# Antibody Fv mutations at the interface with a Thermoleophilia ABM domain-containing protein

The target, an ABM domain-containing protein from Thermoleophilia: MFASVRRYRLRSGSIDDLLHLVDTDFAESVQEMDGFLEYQVLECGNGEIITITTFKDRRSAEESATMAADWVRDTLTRRFDLARLEGFVGEVAISRASEDVTVPARY

The starting heavy-chain and light-chain variable domains, each numbered sequentially: VH: EVQLVESGGGLVQPGGSLRLSCAASGFNLRFLGMSWVRQAPGKGLEWVSLIKGYPPDTYYADSVKGRFTISRDNSKNTLYLQMNSLRAEDTAVYYCARSKRLRIGPFLAVWGQGTLVTVSS VL: DIQMTQSPSSLSASVGDRVTITCQASQDIDDYLNWYQQKPGKAPKLLIYDADNLYTGVPSRFSGSGSGTDFTFTISSLQPEDIATYYCQQTYTNPWTFGQGTKVEIK

Computed backbone of the complex, before any changes:
């Protein structure tokens, strides 16, 4: 199990509009990738966004990072100034979850 | 509104060619799995072809392999099926469909209305 | 190629009846099975994905069960609007294959 972690700063544009576009476009695309397990987007304040995308294998996690870069370049318009600050791919060494945790419904 | 609209069907002679188009609206088809599915008159559904979202690998049913080519133009938000060396058994309504995956396997979530291809002398 | 065999090919039932359709795969397909409804002159519509998951907006009278090679689709109480042909589909491996369909009519 491997995760791609990417940190961004939204320097201009609406964070709510960006997150809606991510949820209704990118999230559906990445969920279709082979080996997909989980996608989370953290709104961290001050325009900072962290994405965590988890896959069964490292190659798929690395491909998702490449897809995200292509998606940002090809999909985001001049309405958004989204800067990628860092990116990592790592093996998930410890994973725990409650049985009652469900994937949040999209709104 | 999420919508798929097929066009380009018609009457063609055996050995001829047609290109089908599927225009997507209300969503961006880039990085999404897209399929063509056909249905001969009075018959069941037959999956024809798939282009994966990312990477955009392509797959074909054996009955069409080497004759049909699936592609997309992201700038026009349009999926294509190039059909060559057409045969009478290719006569069908052709649907385009968008796949999704919510749990383990893909499924065909959004369908167009279909376009009729008739291959006849 | 994986062959999908549906039973019965057609059926007639009364409003309120429980309707059961079976689908058998020629090899183990785990839970990679979907159910579609198609009304005359219309495109198919997804009802059930991954054997037993109800798609968003689909009425709760529809359900699916099974795993491996033997799958069942159930309408708990048949309604007039359920007149259609129903198809199972495997997506375990390419080519994705459909069952031959089951036509459901009201007596």
């Amino acid at each position: 199990m491997f995760a791609s972690v990417r940190r961004y700063r939204l320097r201009s544009g609406s964070i709510d509009d960006l997150l809606h576009l991510v949820d209704t476009d990118f999230a559906e695309s990445v969920q279709e990738m082979d080996g997909f397990l989980e996608y989370q987007v953290l709104e961290c304040g001050n325009g900072e966004i962290i994405t965590i995308t988890t896959f069964k294998d490292r190659r798929s996690a690395e491909e998702s990072a490449t897809m995200a870069a292509d998606w940002v370049r090809d999909t985001l318009t001049r309405r958004f100034d989204l800067a990628r600050l860092e990116g990592f791919v790592g093996e998930v060494a410890i994973s725990r979850a409650s049985e009652d945790v469900t994937v949040p419904a999209r709104y | 509104e999420v919508q798929l609209v097929e066009s380009g069907g018609g009457l063609v002679q055996p050995g001829g060619s047609l290109r089908l188009s599927c225009a997507a609206s209300g969503f961006n088809l880039r990085f999404l799995g897209m399929s063509w599915v056909r249905q001969a008159p009075g018959k069941g559904l037959e999956w024809v072809s798939l282009i994966k979202g990312y990477p955009p690998d392509t797959y074909y049913a054996d009955s069409v392999k080497g004759r049909f080519t699936i592609s997309r133009d992201n700038s026009k938000n349009t999926l294509y099926l190039q059909m060559n060396s057409l045969r009478a058994e290719d006569t069908a309504v052709y649907y385009c469909a968008r796949s999704k995956r919510l749990r383990i396997g893909p499924f065909l979530a959004v369908w167009g209305q279909g376009t009729l291809v008739t291959v006849s002398s | 190629d994986i062959q999908m065999t549906q039973s019965p090919s057609s059926l007639s039932a009364s409003v309120g009846d429980r309707v059961t359709i079976t689908c058998q795969a020629s090899q183990d397909i785990d839970d990679y099975l979907n159910w579609y409804q198609q009304k005359p002159g219309k495109a198919p519509k997804l009802l059930i994905y991954d054997a037993d998951n109800l798609y968003t907006g689909v009425p709760s009278r529809f359900s699916g069960s099974g795993s491996g090679t033997d799958f069942t689709f159930t309408i708990s109480s048949l309604q007039p609007e359920d007149i259609a042909t129903y198809y199972c589909q495997q997506t375990y491996t390419n080519p994705w294959t459909f069952g031959q369909g089951t036509k459901v009519e009201i007596k």

All structures and binding outcomes here were computed, and none was measured.

## CDR-H3 and target E28 to F36

Trial 1 combined heavy-chain R98K and R101K. R98 had formed a salt bridge with target E28, while R101 had hydrogen-bonded to target Q31 and F36 and rested against E32 and F36. The model expected binding to rise, and this variant became the parent. K98 kept the bridge, K101 exchanged the F36 contacts for a hydrogen bond to the target M33 backbone, and heavy-chain K100 lost its own bridge to E28. Lysine may have fitted the same charge in more easily, but neither mutation was tested alone.

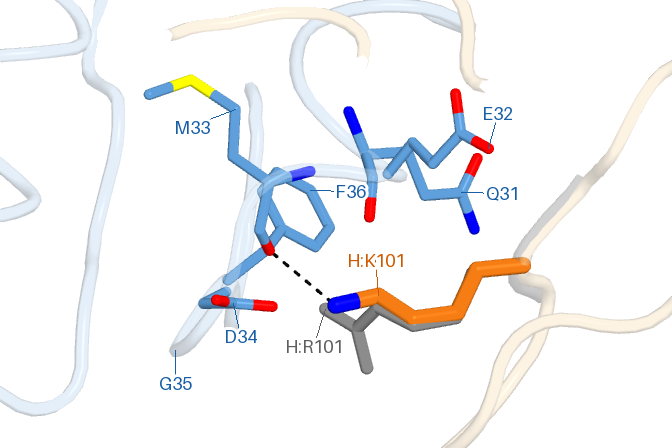
Heavy-chain R101K beside target Q31 to F36, with the old side chain gray, the new one orange and target residues blue. These views use one predicted model apiece and draw its polar contacts as dashes; the description keeps to bonds found in a majority of the models.

## The heavy-chain loops and the target helices

Trial 2 introduced heavy-chain Y54W. The tyrosine had lain against target T66 and M67 and hydrogen-bonded to D70. The prediction was for worse binding, and the parent was kept. Tryptophan touched all three residues without making the hydrogen bond, while heavy-chain R30 gave up packing against target D74 and bridged to D70. A larger ring apparently could not replace the hydroxyl.

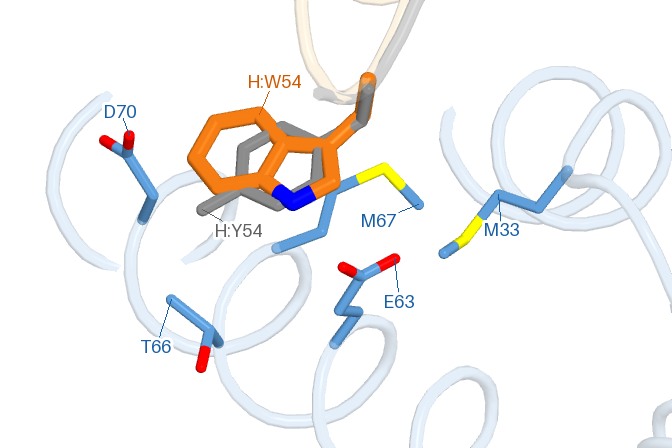
Heavy-chain Y54W beside target T66, M67 and D70.

Trial 3 combined heavy-chain R30Q, S99T and K100E. In the parent, R30 formed a salt bridge with target D74, S99 hydrogen-bonded to target E32, and K100 only grazed E28 and E32. Computed affinity went up, and all three mutations were carried forward. Q30 hydrogen-bonded to D74, T99 leaned on E32, and E100 sat near the similarly charged E28. These contacts did not explain the gain, since a lost salt bridge and neighboring acids would ordinarily be unfavorable.

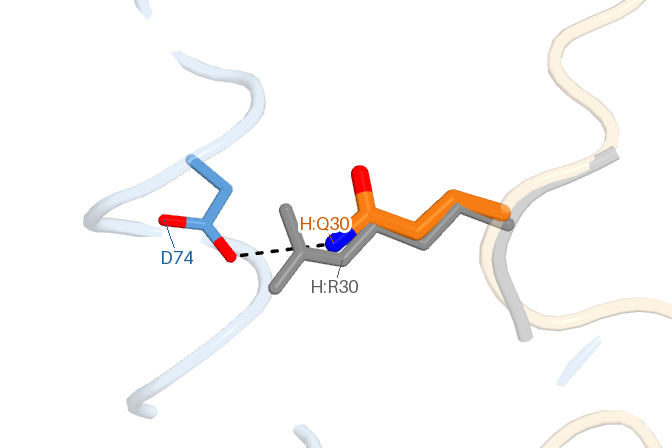
Heavy-chain R30Q beside target D74.

Trial 4 paired heavy-chain G33S and Y54R. The G33 backbone had hydrogen-bonded to target E32, and Y54 had contacted target E63, T66, M67 and D70. Applied to the parent, the pair strongly disfavored predicted binding and was dropped. No reliable binding geometry emerged. Crowding at position 33 or loss of the aromatic ring could have been responsible.

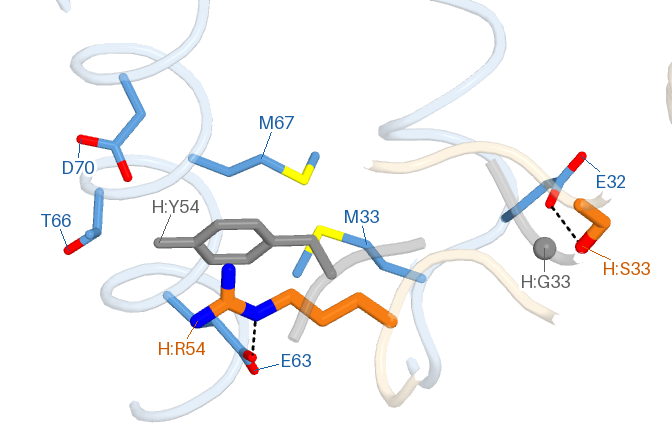
Heavy-chain Y54R and G33S with target E32, T66, M67 and D70.

Trial 5 paired heavy-chain F31R and L102N. F31 had nestled against target M67, D70 and W71, with its backbone bonded to S29, and the L102 backbone had bonded to target Q31. Binding was expected to fall, so the parent stayed. R31 retained the S29, M67 and W71 contacts, bonded to the D70 backbone and bridged to target D74. However, N102 scarcely reached Q31, and heavy-chain K101 lost its bond to target M33. These losses, or that of the ring, may have outweighed the added salt bridge.

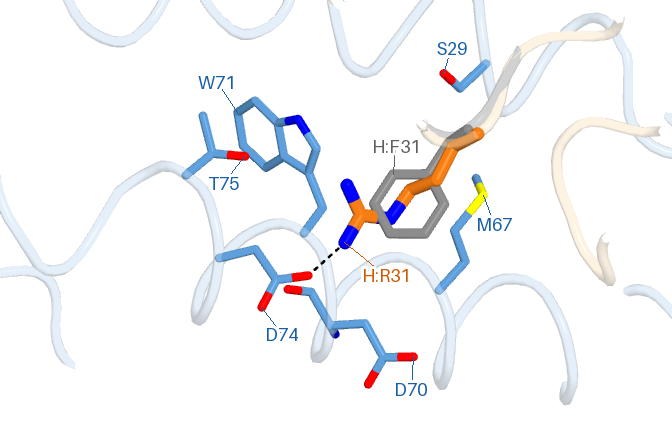
Heavy-chain F31R among target M67, D70, W71 and D74.

Trial 6 combined heavy-chain F31G, Y54I and K101S. Both aromatics had lain against the target helix around M67 and D70, while K101 had engaged target Q31, E32 and M33. Much worse binding was predicted, and the variant was set aside. The antibody could not be placed with confidence, plausibly because three contacts were disturbed at once.

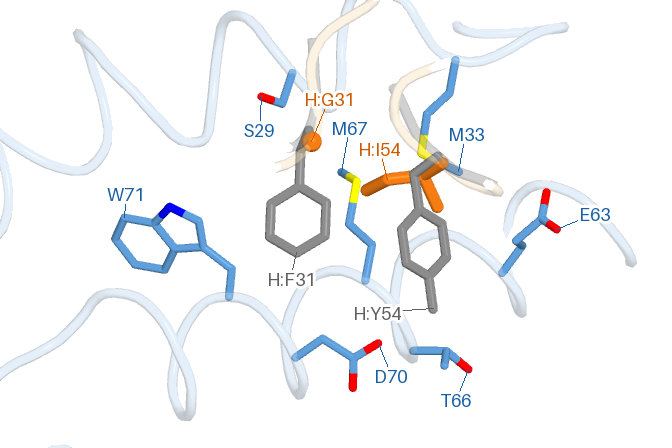
Heavy-chain Y54I and F31G, overlaid on the parent's pose, with target M67, D70 and W71.

Trial 7 made heavy-chain Y54F alone, removing the hydroxyl that had bonded to target D70. Modelled affinity dropped, and tyrosine was retained. Phenylalanine still met target E63, T66 and M67, but the hydrogen bond disappeared, as did the packing of heavy-chain F31 against D70 and heavy-chain T99 against target E32. Together with Y54W, this suggested that the hydroxyl itself mattered.

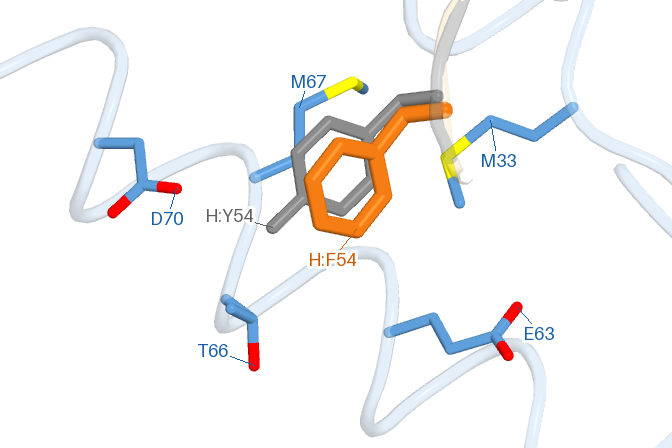
Heavy-chain Y54F beside target E63, T66, M67 and D70.

Trial 8 combined heavy-chain N28Y, Q30R and Y54N. N28 had only brushed target D25 and T75, whereas Q30 and Y54 had hydrogen-bonded to target D74 and D70, respectively. In the model, the set weighed heavily against binding, and it was not kept. No dependable complex was obtained. Because earlier parents had accommodated R30, the other two mutations seemed likelier causes.

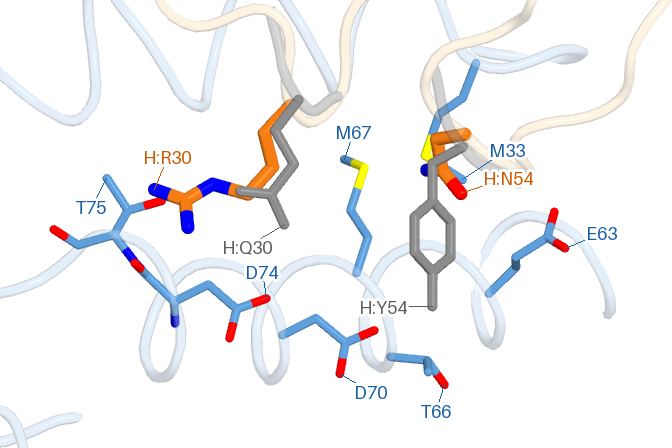
Heavy-chain Y54N and Q30R, overlaid on the parent's pose, with target M67, D70 and D74.

Trial 9 introduced heavy-chain P55Y, replacing a proline that had touched target E63. The model expected binding to fall sharply, and proline was kept. The variant had no trustworthy docked arrangement. Proline's rigidity may have shaped CDR-H2 around heavy-chain Y54, or tyrosine may have been too bulky here.

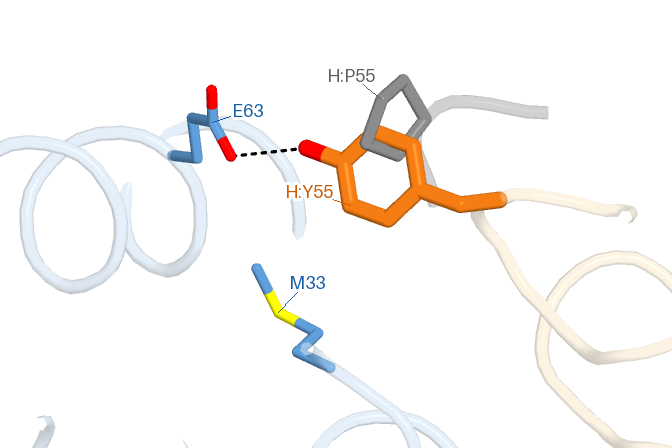
Heavy-chain P55Y beside target M33 and E63.

Trial 10 combined heavy-chain F31L, K52R and Y54F. K52 had formed a salt bridge with target D34, and both rings had contacted target M67 and D70. The forecast was far weaker binding, leaving the parent unchanged. New contacts could not be assigned. Y54F alone had been less damaging, so F31L, K52R or both probably contributed, although each looked conservative.

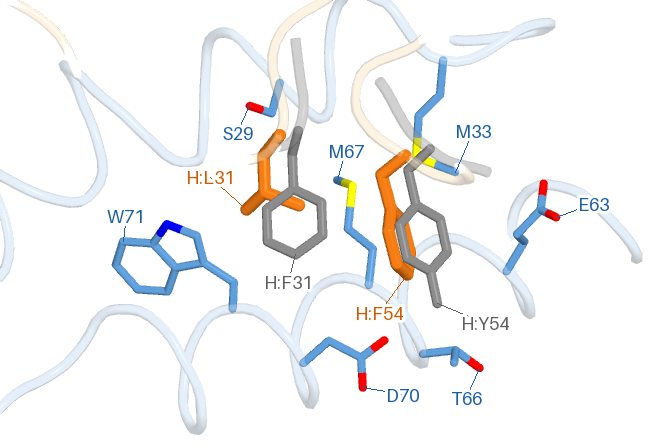
Heavy-chain F31L and Y54F, overlaid on the parent's pose, with target M67, D70 and W71.

Trial 11 combined heavy-chain L32I, Y54L and P55F. L32 had rested against target E28 and S29, Y54 along the target helix from E63 to D70, and P55 against E63. Computed affinity fell steeply, and the mutations were discarded. The binding mode was uncertain. Changes at positions 54 and 55 had already proved unfavorable separately, so little could be inferred about L32I.

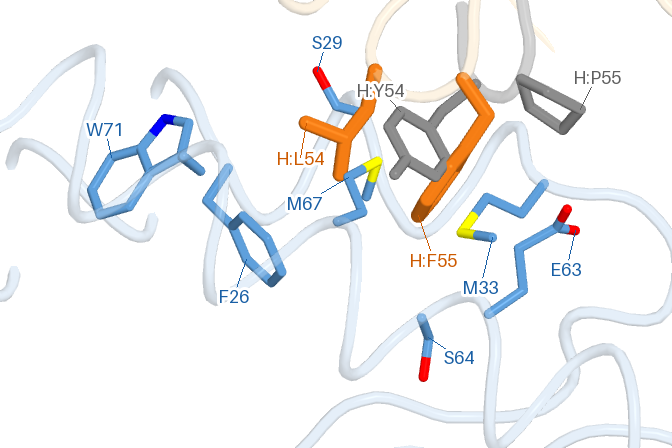
Heavy-chain Y54L and P55F, overlaid on the parent's pose, with target M33, E63 and M67.

## The heavy-chain loops and target E28, Q31 and E32

Trial 12 combined heavy-chain K98T, T99V and K101L. K98 had bridged to target E28, T99 had touched target E32, and K101 had bonded to the target backbone at Q31 and M33. These mutations strongly disfavored modelled binding and were not adopted. No convincing complex formed. Removing two positive charges facing an acidic surface was a plausible cause.

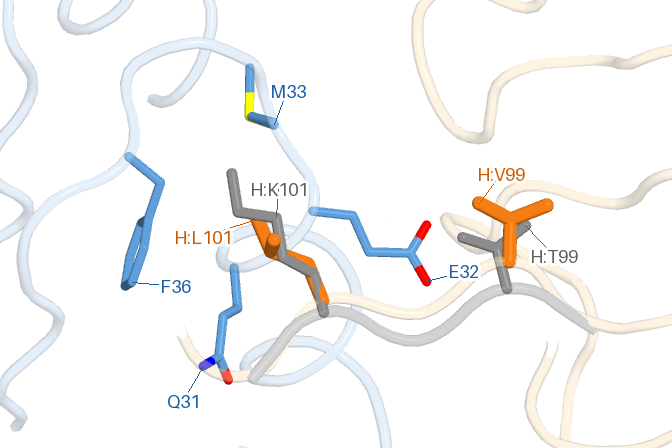
Heavy-chain K101L and T99V, overlaid on the parent's pose, with target Q31, E32 and M33.

Trial 13 combined heavy-chain G33H, Y54L and L102D. The G33 and L102 backbones had bonded to target E32 and Q31, respectively, and the Y54 hydroxyl to target D70. Binding was expected to decline greatly, and the parent stood. The interface was left unresolved. Added bulk at position 33, loss of the tyrosine and another acid near an acidic helix could each have contributed.

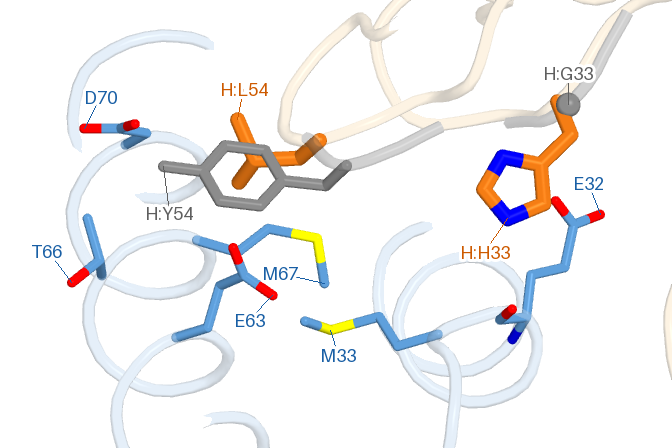
Heavy-chain Y54L and G33H, overlaid on the parent's pose, with target E32, M67 and D70.

Trial 14 paired heavy-chain Y54R and K98F, replacing the residues that had hydrogen-bonded to target D70 and bridged to target E28. The prediction was for much poorer binding, and neither mutation was retained. The antibody's placement was unreliable. Both variants carrying R54 had fared this way, suggesting that positive charge could not substitute for tyrosine, although Y54R was never isolated.

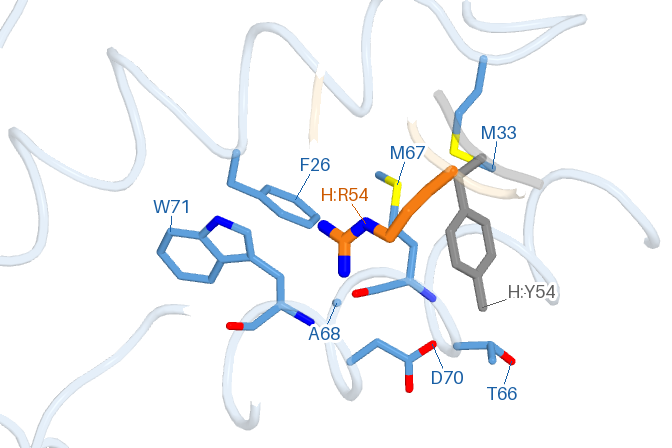
Heavy-chain Y54R, overlaid on the parent's pose, with target T66, M67, D70 and W71.

## CDR-H1 around target S29

Trial 15 made heavy-chain F31I alone, replacing the ring that had met target M67, D70 and W71. Predicted affinity dropped markedly, and phenylalanine stayed. No well-defined complex resulted. Short, branched isoleucine may have failed to span a surface that phenylalanine, and the long arginine of trial 5, could reach.

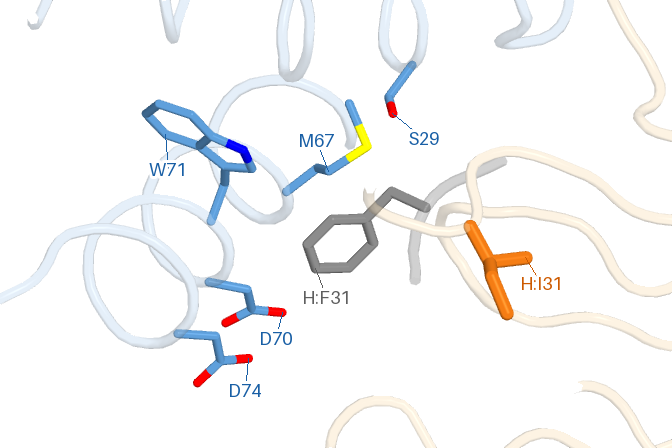
Heavy-chain F31I, overlaid on the parent's pose, with target S29, M67, D70 and W71.

Trial 16 introduced heavy-chain L32K, where leucine had lain against target E28 and S29. The mutation favored predicted binding and entered the parent. Lysine preserved that packing, added a salt bridge to target D25, and hydrogen-bonded to S29 and the D25 backbone. Heavy-chain N28 also gained packing and a hydrogen bond with D25, while heavy-chain T99 lost its packing against target E32. Lysine's hydrocarbon stem probably stood in for leucine while its charged tip engaged the polar surroundings.

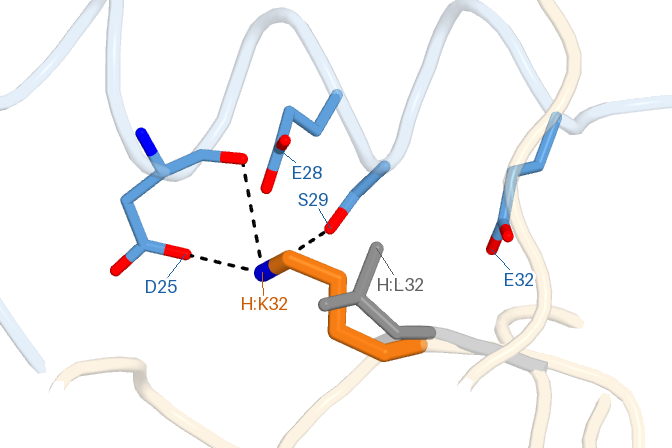
Heavy-chain L32K beside target D25, E28 and S29.

Trial 17 introduced heavy-chain K32A, where lysine had engaged target D25, E28 and S29. The model expected a large fall in binding, and lysine was kept. No credible arrangement was found. Since uncharged leucine had supported a complex, lost packing probably mattered in addition to lost charge.

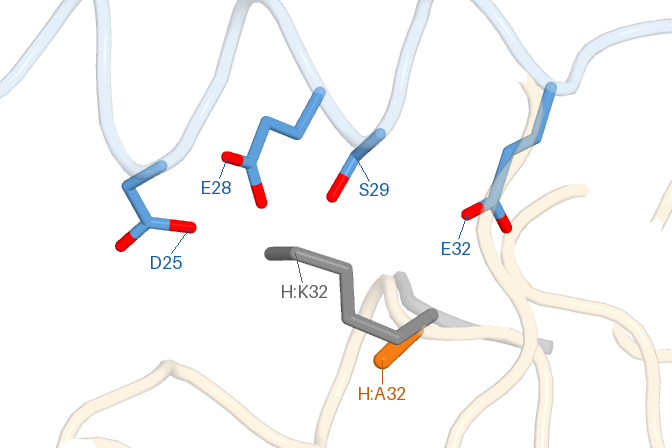
Heavy-chain K32A beside target D25, E28 and S29.

## The whole interface

The best design came from trial 16 and carried heavy-chain R30Q, L32K, R98K, S99T, K100E and R101K. It was predicted to bind far better than the starting design, with moderate confidence in its interface.

Its sequence was: VH: EVQLVESGGGLVQPGGSLRLSCAASGFNLQFKGMSWVRQAPGKGLEWVSLIKGYPPDTYYADSVKGRFTISRDNSKNTLYLQMNSLRAEDTAVYYCAKTEKLRIGPFLAVWGQGTLVTVSS VL: DIQMTQSPSSLSASVGDRVTITCQASQDIDDYLNWYQQKPGKAPKLLIYDADNLYTGVPSRFSGSGSGTDFTFTISSLQPEDIATYYCQQTYTNPWTFGQGTKVEIK

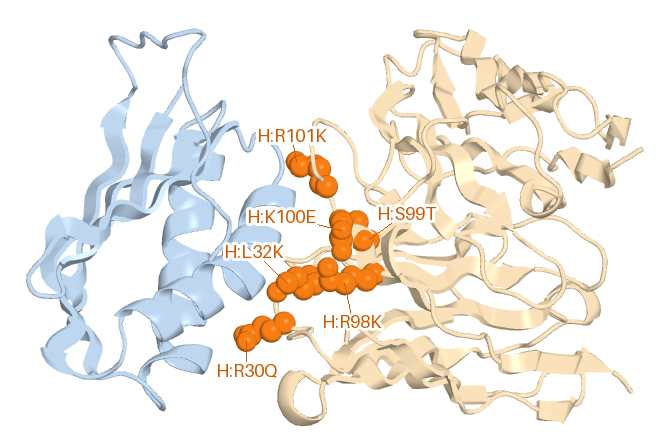
The final complex, with the target pale blue, the binder pale orange and side chains that differ from the start as orange spheres.

The predictions favored a heavy-chain interface that combined well-placed lysines with two aromatic residues. Heavy-chain K32, K52 and K98 paired with target D25, D34 and E28, respectively, and heavy-chain K101 bonded to the target backbone at Q31 and M33. Only L32K was shown to help on its own, pointing to a long, positively charged side chain at that position. Against target M67 and D70, the model preferred phenylalanine at heavy-chain position 31 and tyrosine, with its hydroxyl, at 54. Heavy-chain N28 and Q30 added hydrogen bonds to target D25 and D74, and the heavy-chain G33 and L102 backbones bonded to target E32 and Q31.

On the heavy chain, the predictions argued against replacing either aromatic, trimming position 32 to alanine or exchanging P55 for a bulky ring. Enlarging G33 and removing the charges at 98 and 101 were also disfavored, though only in combination with other mutations. Charge alone was a poor guide to this acidic site: variants with arginine at 31 or 54 lost predicted affinity, while one carrying K100E gained it.